Scientist: The target is an SCP2 domain-containing protein from Brevibacillus.

Target sequence: MTVQETMAALADKINANPAGLEGLRAVFHFQLKDSGLFQITFSENAVSVVEGGPDEAACILEMSDSNFIKLVRGELNPTMAFMMGKLKVKGDLGLSLKLQSILQKYQ

Starting minibinder: EEEVEEFQRELESMSDEEFRAFRRYAIRIEPRFLRAVIRAANSGDPGDRPFAGVYIEEAEFFARILEEVERERRRRGLD

Structure prediction before any mutation:
Amino acid sequence: MTVQETMAALADKINANPAGLEGLRAVFHFQLKDSGLFQITFSENAVSVVEGGPDEAACILEMSDSNFIKLVRGELNPTMAFMMGKLKVKGDLGLSLKLQSILQKYQ
Amino acid sequence: EEEVEEFQRELESMSDEEFRAFRRYAIRIEPRFLRAVIRAANSGDPGDRPFAGVYIEEAEFFARILEEVERERRRRGLD
């Protein structure tokens, strides 16, 4: 699956059953090595994905495209990736931990 | 546990130079990670309550991984 397909599938899964978001309101930027910048916005009961970064993000995640796909599929532990330098986090690390919890719920 | 075993294999595969560089990095990021966990746990923000378990779990996991780094340092006989 491509990054775009992976993001779309994740968004569809969340929006079909958004309770797992636990009311999260946050803007994330994902800077992917080959696919570029994507914005994911959590709005308590929904998620949206857009190319680029039209809004300010409290948490910016930098990783390779392949590691992003693994992360969403539950094949890469984000804390381990952070420790190994495969995932760089700028801004609010606490939000990245919330994201980890959310991704585990929607695997 | 599978993740820890993979991490252990990766540590063992490093040259001494690579391992020393990795350990310096891990020590540098530890306080940033711990501050983020402590801040989130103590925020008083209702938005953090549903995630309290993940904060604790990840802090424990981080500490375990650092123990493996120190065990490997001792195995290699490094300061």

Colleague: All the structures and binding effects here come from computation, not measurement.

Scientist: What does I29->M + A36->W do to the binder?

Colleague: It is predicted to be harmful. In helix 2, W36 trades alanine's contact with target L93 for G94 and L97, while M29 keeps target F82 but loses M83. Binder R32 also loses its hydrogen bond to the target's V89 backbone. Either change could be responsible. The starting design remains the baseline, which only an improvement replaces.

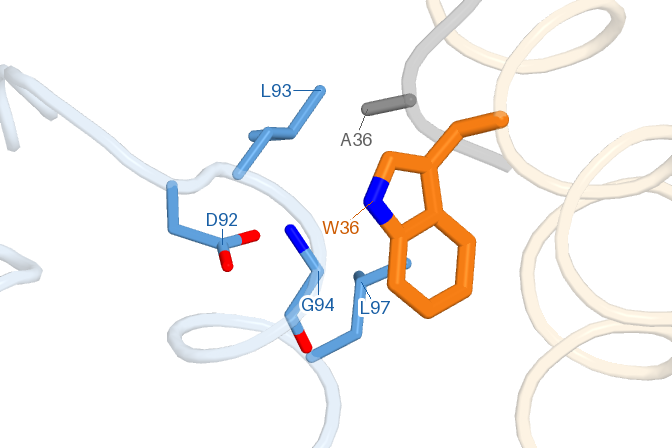
A36->W near target L93, G94 and L97, with the old side chain gray, the new one orange and target residues blue. In every panel, a dashed line is a polar contact in that particular model; some don't hold up in repeat predictions, and the text doesn't count them.

Scientist: And P50->G + F61->L, in helix 3?

Colleague: Computed binding goes down. Glycine hardly reaches target E22, where proline rested, and leucine keeps target T79 but gives up M80. Both side chains shrink, so reduced packing is a plausible cause, though glycine may also loosen the helix.

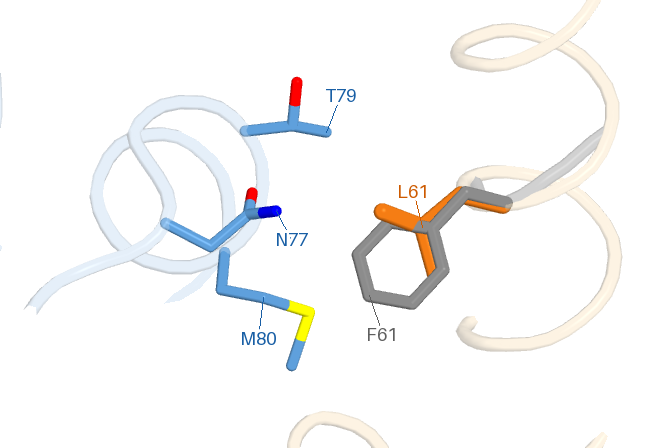
F61->L beside target N77, T79 and M80.

Scientist: What about E3->M, in helix 1?

Colleague: That is predicted to be neutral. Methionine still lies against target N77 but cannot make glutamate's hydrogen bond to it, which suggests the bond adds little.

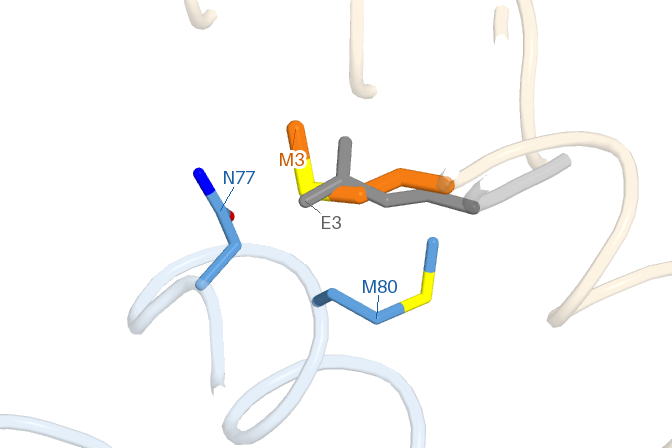
E3->M with target N77 and M80.

Scientist: Further along that helix, E10->S?

Colleague: It is predicted to be harmless. Glutamate leans on target M84, whereas the shorter serine only grazes it. This contact seems dispensable.

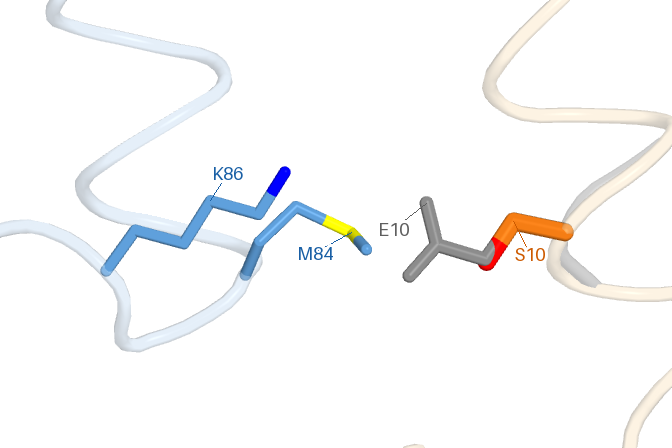
E10->S near target M84 and K86.

Scientist: How does F61->Y + I65->V fare?

Colleague: Computed binding holds steady. Tyrosine preserves the ring's contacts with target T79 and M80 and adds N77, while valine still meets target M80 and M83. These conservative changes in helix 3 appear to keep the methionines covered.

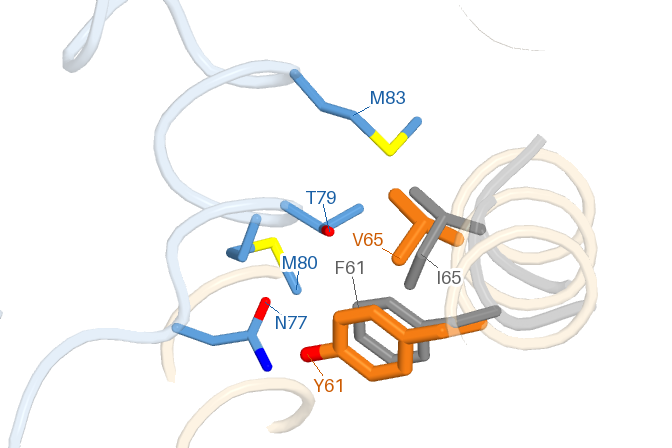
F61->Y + I65->V facing target N77, T79, M80 and M83.

Scientist: What happens with F62->K?

Colleague: It is predicted to be severely deleterious. In the baseline, this helix 3 phenylalanine sits against target F82 and M83. The variant yields no reliable bound arrangement, so its contacts can't be read. The likely problem is the cost of burying a charge among nonpolar side chains.

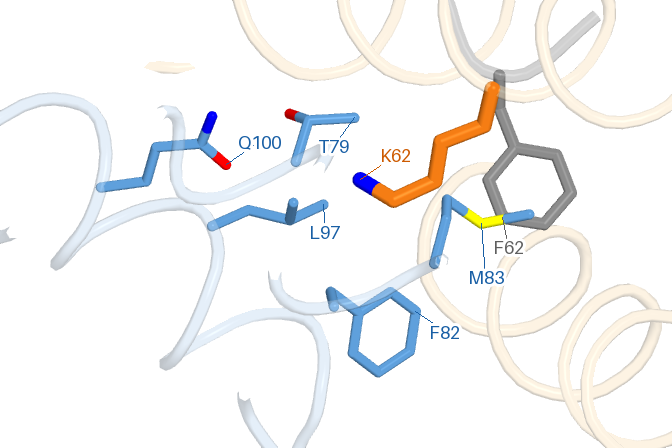
F62->K with target T79, F82, M83 and L97.

Scientist: And Y25->F, in helix 2?

Colleague: This is predicted to diminish binding. Removing the hydroxyl eliminates a hydrogen bond to the target's F82 backbone, and the ring keeps M83 but loses G85. Binder F33 and F62 also slip off target F82. The hydroxyl may help seat this whole cluster, so the bond itself need not be the cause.

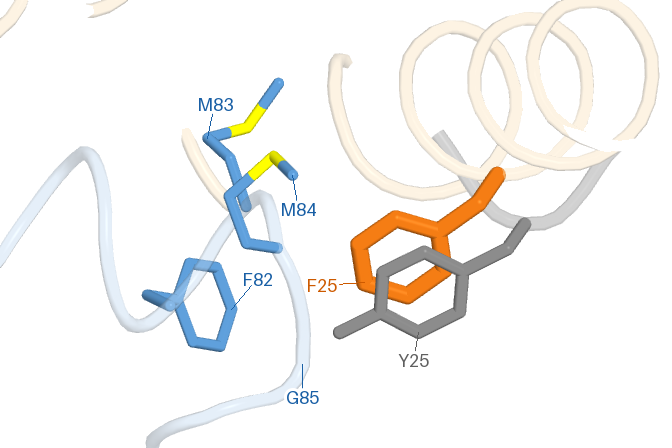
Y25->F alongside target F82, M83, M84 and G85.

Scientist: What comes of F7->I + F62->Y?

Colleague: The pair is predicted to be neutral. Isoleucine loses target M84 and only brushes M80, and Y62 keeps target M83 but not F82. Binder Y25 loses its hydrogen bond yet gains target M84, and binder A26 gains target M83, perhaps compensating. Position 62 apparently accepts another aromatic ring far more readily than lysine.

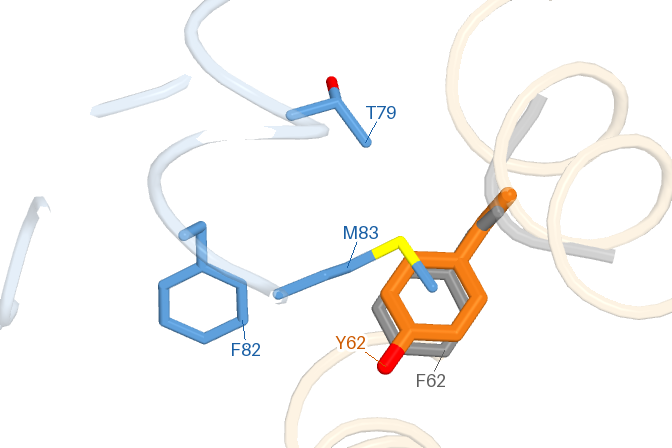
F62->Y beside target T79, F82 and M83.

Scientist: How about F61->S?

Colleague: Computed binding goes down. Phenylalanine covers target T79 and M80, while serine scarcely reaches T79. Together with the leucine and tyrosine variants, this suggests that position 61 needs a ring's reach to cover M80.

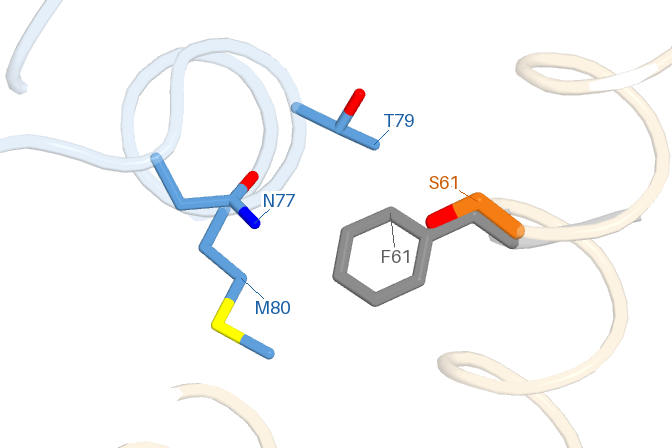
F61->S near target N77, T79 and M80.

Scientist: What does D48->E do?

Colleague: It is predicted to be harmless. Either acid in this part of helix 3 forms a salt bridge with target K98, whose flexible side chain probably accommodates the extra length.

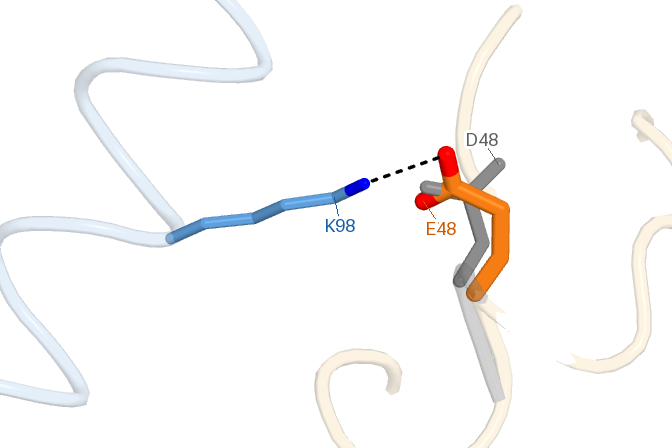
D48->E opposite target K98.

Scientist: And V54->Y + E58->H, in the same helix?

Colleague: That variant is predicted to be harmful. Tyrosine keeps valine's contact with target S101, adds L97 and hydrogen-bonds to Q100. Histidine retains glutamate's hydrogen bond to target T79 but loses L97 and the bond to Q100. The new contacts may not replace what glutamate supplied, although neither change is tested alone.

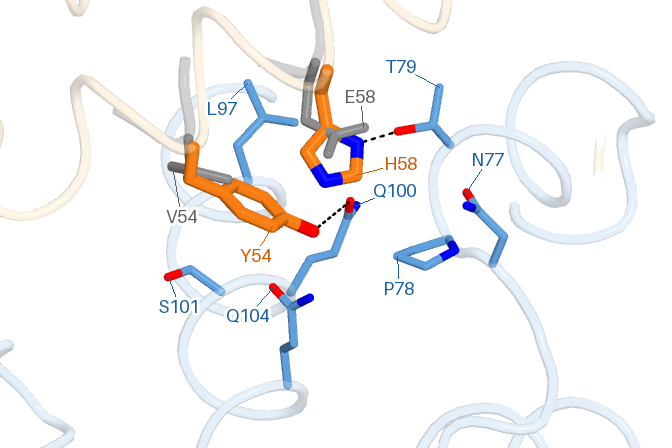
V54->Y + E58->H among target T79, L97, Q100 and S101.

Scientist: What is the result of F7->R + F51->L?

Colleague: It is predicted to diminish binding. Arginine stays on target M80 but leaves M84. In helix 3, F51 spans target E22, K98 and S101, whereas leucine reaches only S101. A broad ring may better suit the long aliphatic stems of those charged residues, but the arginine could also contribute.

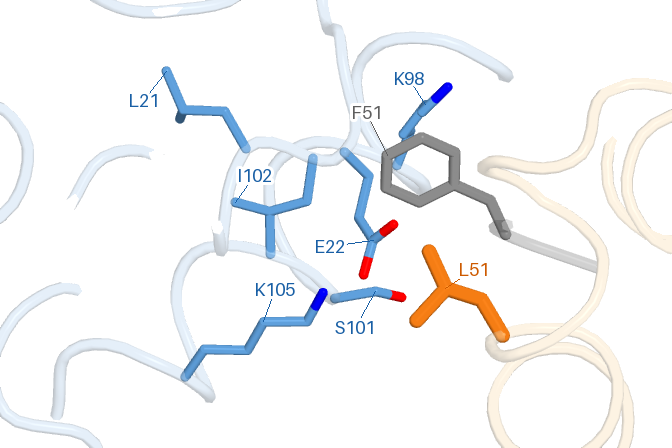
F51->L with target E22, K98, S101 and I102.

Scientist: And P50->E + F51->W?

Colleague: Computed binding goes down. Glutamate replaces proline's contact with target E22 by a nearby negative charge, and tryptophan leaves E22 for I102 while keeping K98 and S101. Repulsion is a reasonable explanation, though it can't be separated from the larger ring's effect.

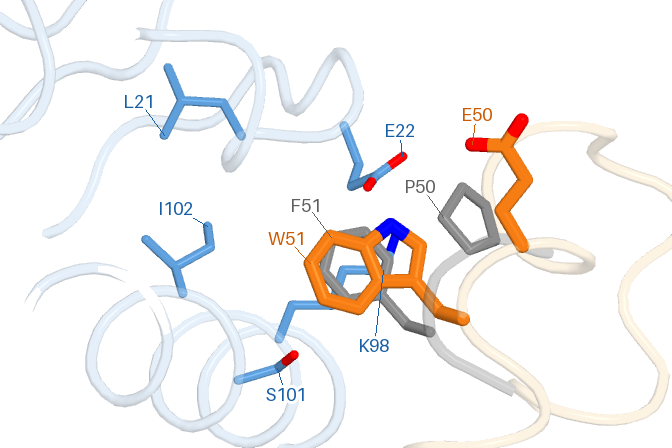
P50->E + F51->W near target E22, K98, S101 and I102.

Scientist: What about F7->Y?

Colleague: It is predicted to boost binding. The helix 1 ring keeps target M80, exchanges M84 for N77 and forms a hydrogen bond to the N77 backbone. Binder F22 gains target M80, and binder Y25 gains target M84 while losing its own hydrogen bond. Tyrosine probably suits this spot by combining nonpolar packing with a polar anchor. Y7 is carried into the new baseline.

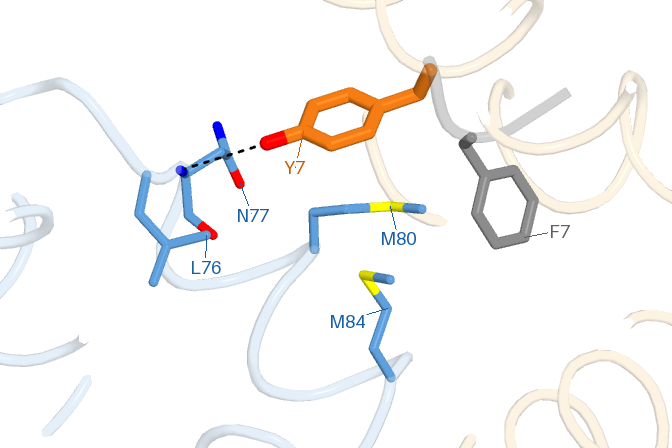
F7->Y beside target L76, N77, M80 and M84.

Scientist: On that baseline, what does F33->V do?

Colleague: Computed binding goes down sharply. From helix 2, phenylalanine reaches across target T79, F82, L93 and L97, but valine touches only L93. Binder Y7 also loses its hold on target N77. The small side chain probably leaves a hollow in the middle of the hydrophobic interface.

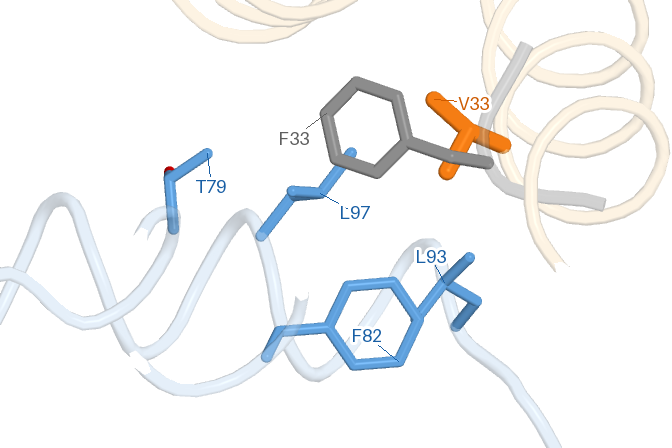
F33->V amid target T79, F82, L93 and L97.

Scientist: How does Q8->K + I29->V fare?

Colleague: It is predicted to be beneficial. Position 8, in helix 1, makes no lasting target contact with either side chain, and V29 keeps target F82 while dropping M83. The contacts don't explain the gain, and neither change can be credited alone. Both join Y7 in the baseline.

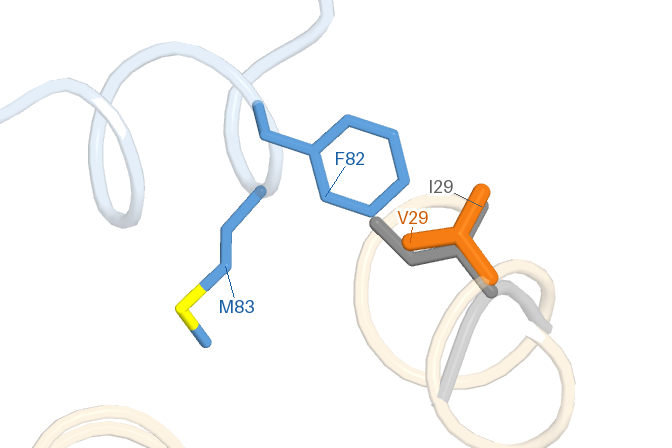
I29->V next to target F82 and M83.

Scientist: What happens with F22->H + Y25->F, in helix 2?

Colleague: The combination is predicted to be very harmful. Both positions retain only target M83, with 22 losing M80 and M84, and 25 losing M84 and G85. Other binder residues pick up those methionines, evidently without making up the loss. Y25->F was already unfavorable on the earlier baseline, and polar histidine may be a poor partner for this greasy patch.

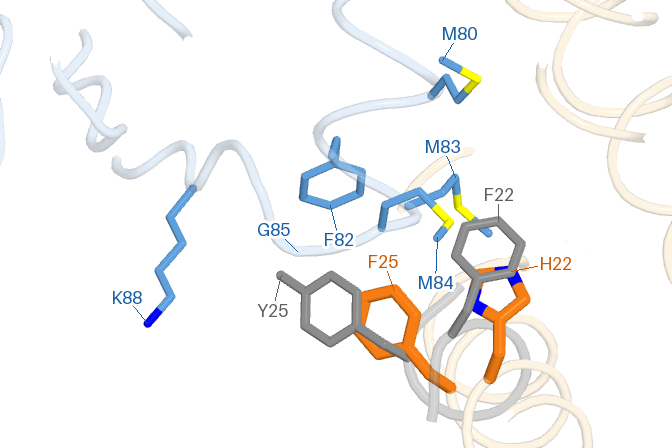
F22->H + Y25->F facing target M80, M83, M84 and G85.

Scientist: And F33->V + A36->I?

Colleague: This is predicted to diminish binding greatly. Isoleucine extends alanine's contact with target L93 to G94 and L97, but V33 abandons target T79, F82 and L97 and hardly meets L93. Extra bulk a helical turn away apparently cannot stand in for the ring.

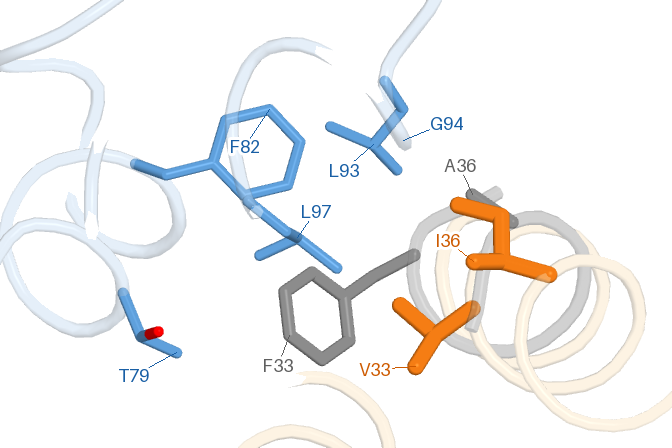
F33->V + A36->I with target T79, F82, L93, G94 and L97.

Scientist: What about E10->M + D48->F?

Colleague: Computed binding is about unchanged. Methionine settles against target M84, which glutamate only skims in this baseline. F48 gives up the salt bridge to target K98 and finds no steady partner, but binder D45 takes over that bridge, which may cushion the loss. Neither change is kept.

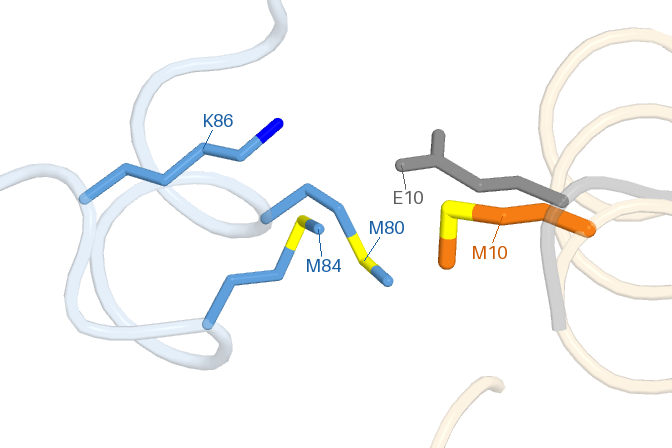
E10->M near target M80, M84 and K86.

Scientist: Which design is best overall?

Colleague: The one carrying F7->Y + Q8->K + I29->V. It is predicted to bind far better than the start, with a confidently modelled interface.

Final sequence: EEEVEEYKRELESMSDEEFRAFRRYAIRVEPRFLRAVIRAANSGDPGDRPFAGVYIEEAEFFARILEEVERERRRRGLD

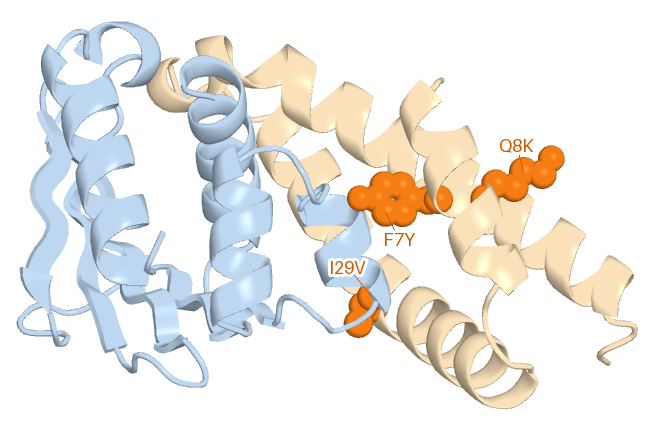
The final complex, with the target pale blue, the binder pale orange and the side chains that differ from the start as orange spheres.

Scientist: So what does this target want from a binder?

Colleague: The predictions favor aromatic coverage of its nonpolar surface. Binder F33 spans target T79, F82, L93 and L97, while binder F22, Y25 and phenylalanine or tyrosine at 61 and 62 surround the target's M80, M83 and M84. Tyrosine is preferred at binder position 7, where it can also bond to the target's N77 backbone, and valine suffices at 29, at least alongside K8.

On the more polar side, they favor an acid within reach of target K98 and keeping binder P50, F51 and E58, though the evidence for those three comes from paired changes. Binder positions 3 and 10 are tolerant. The things to avoid are small side chains at 33 or 61, lysine at 62, removal of the hydroxyl at 25 and, probably, a negative charge beside target E22.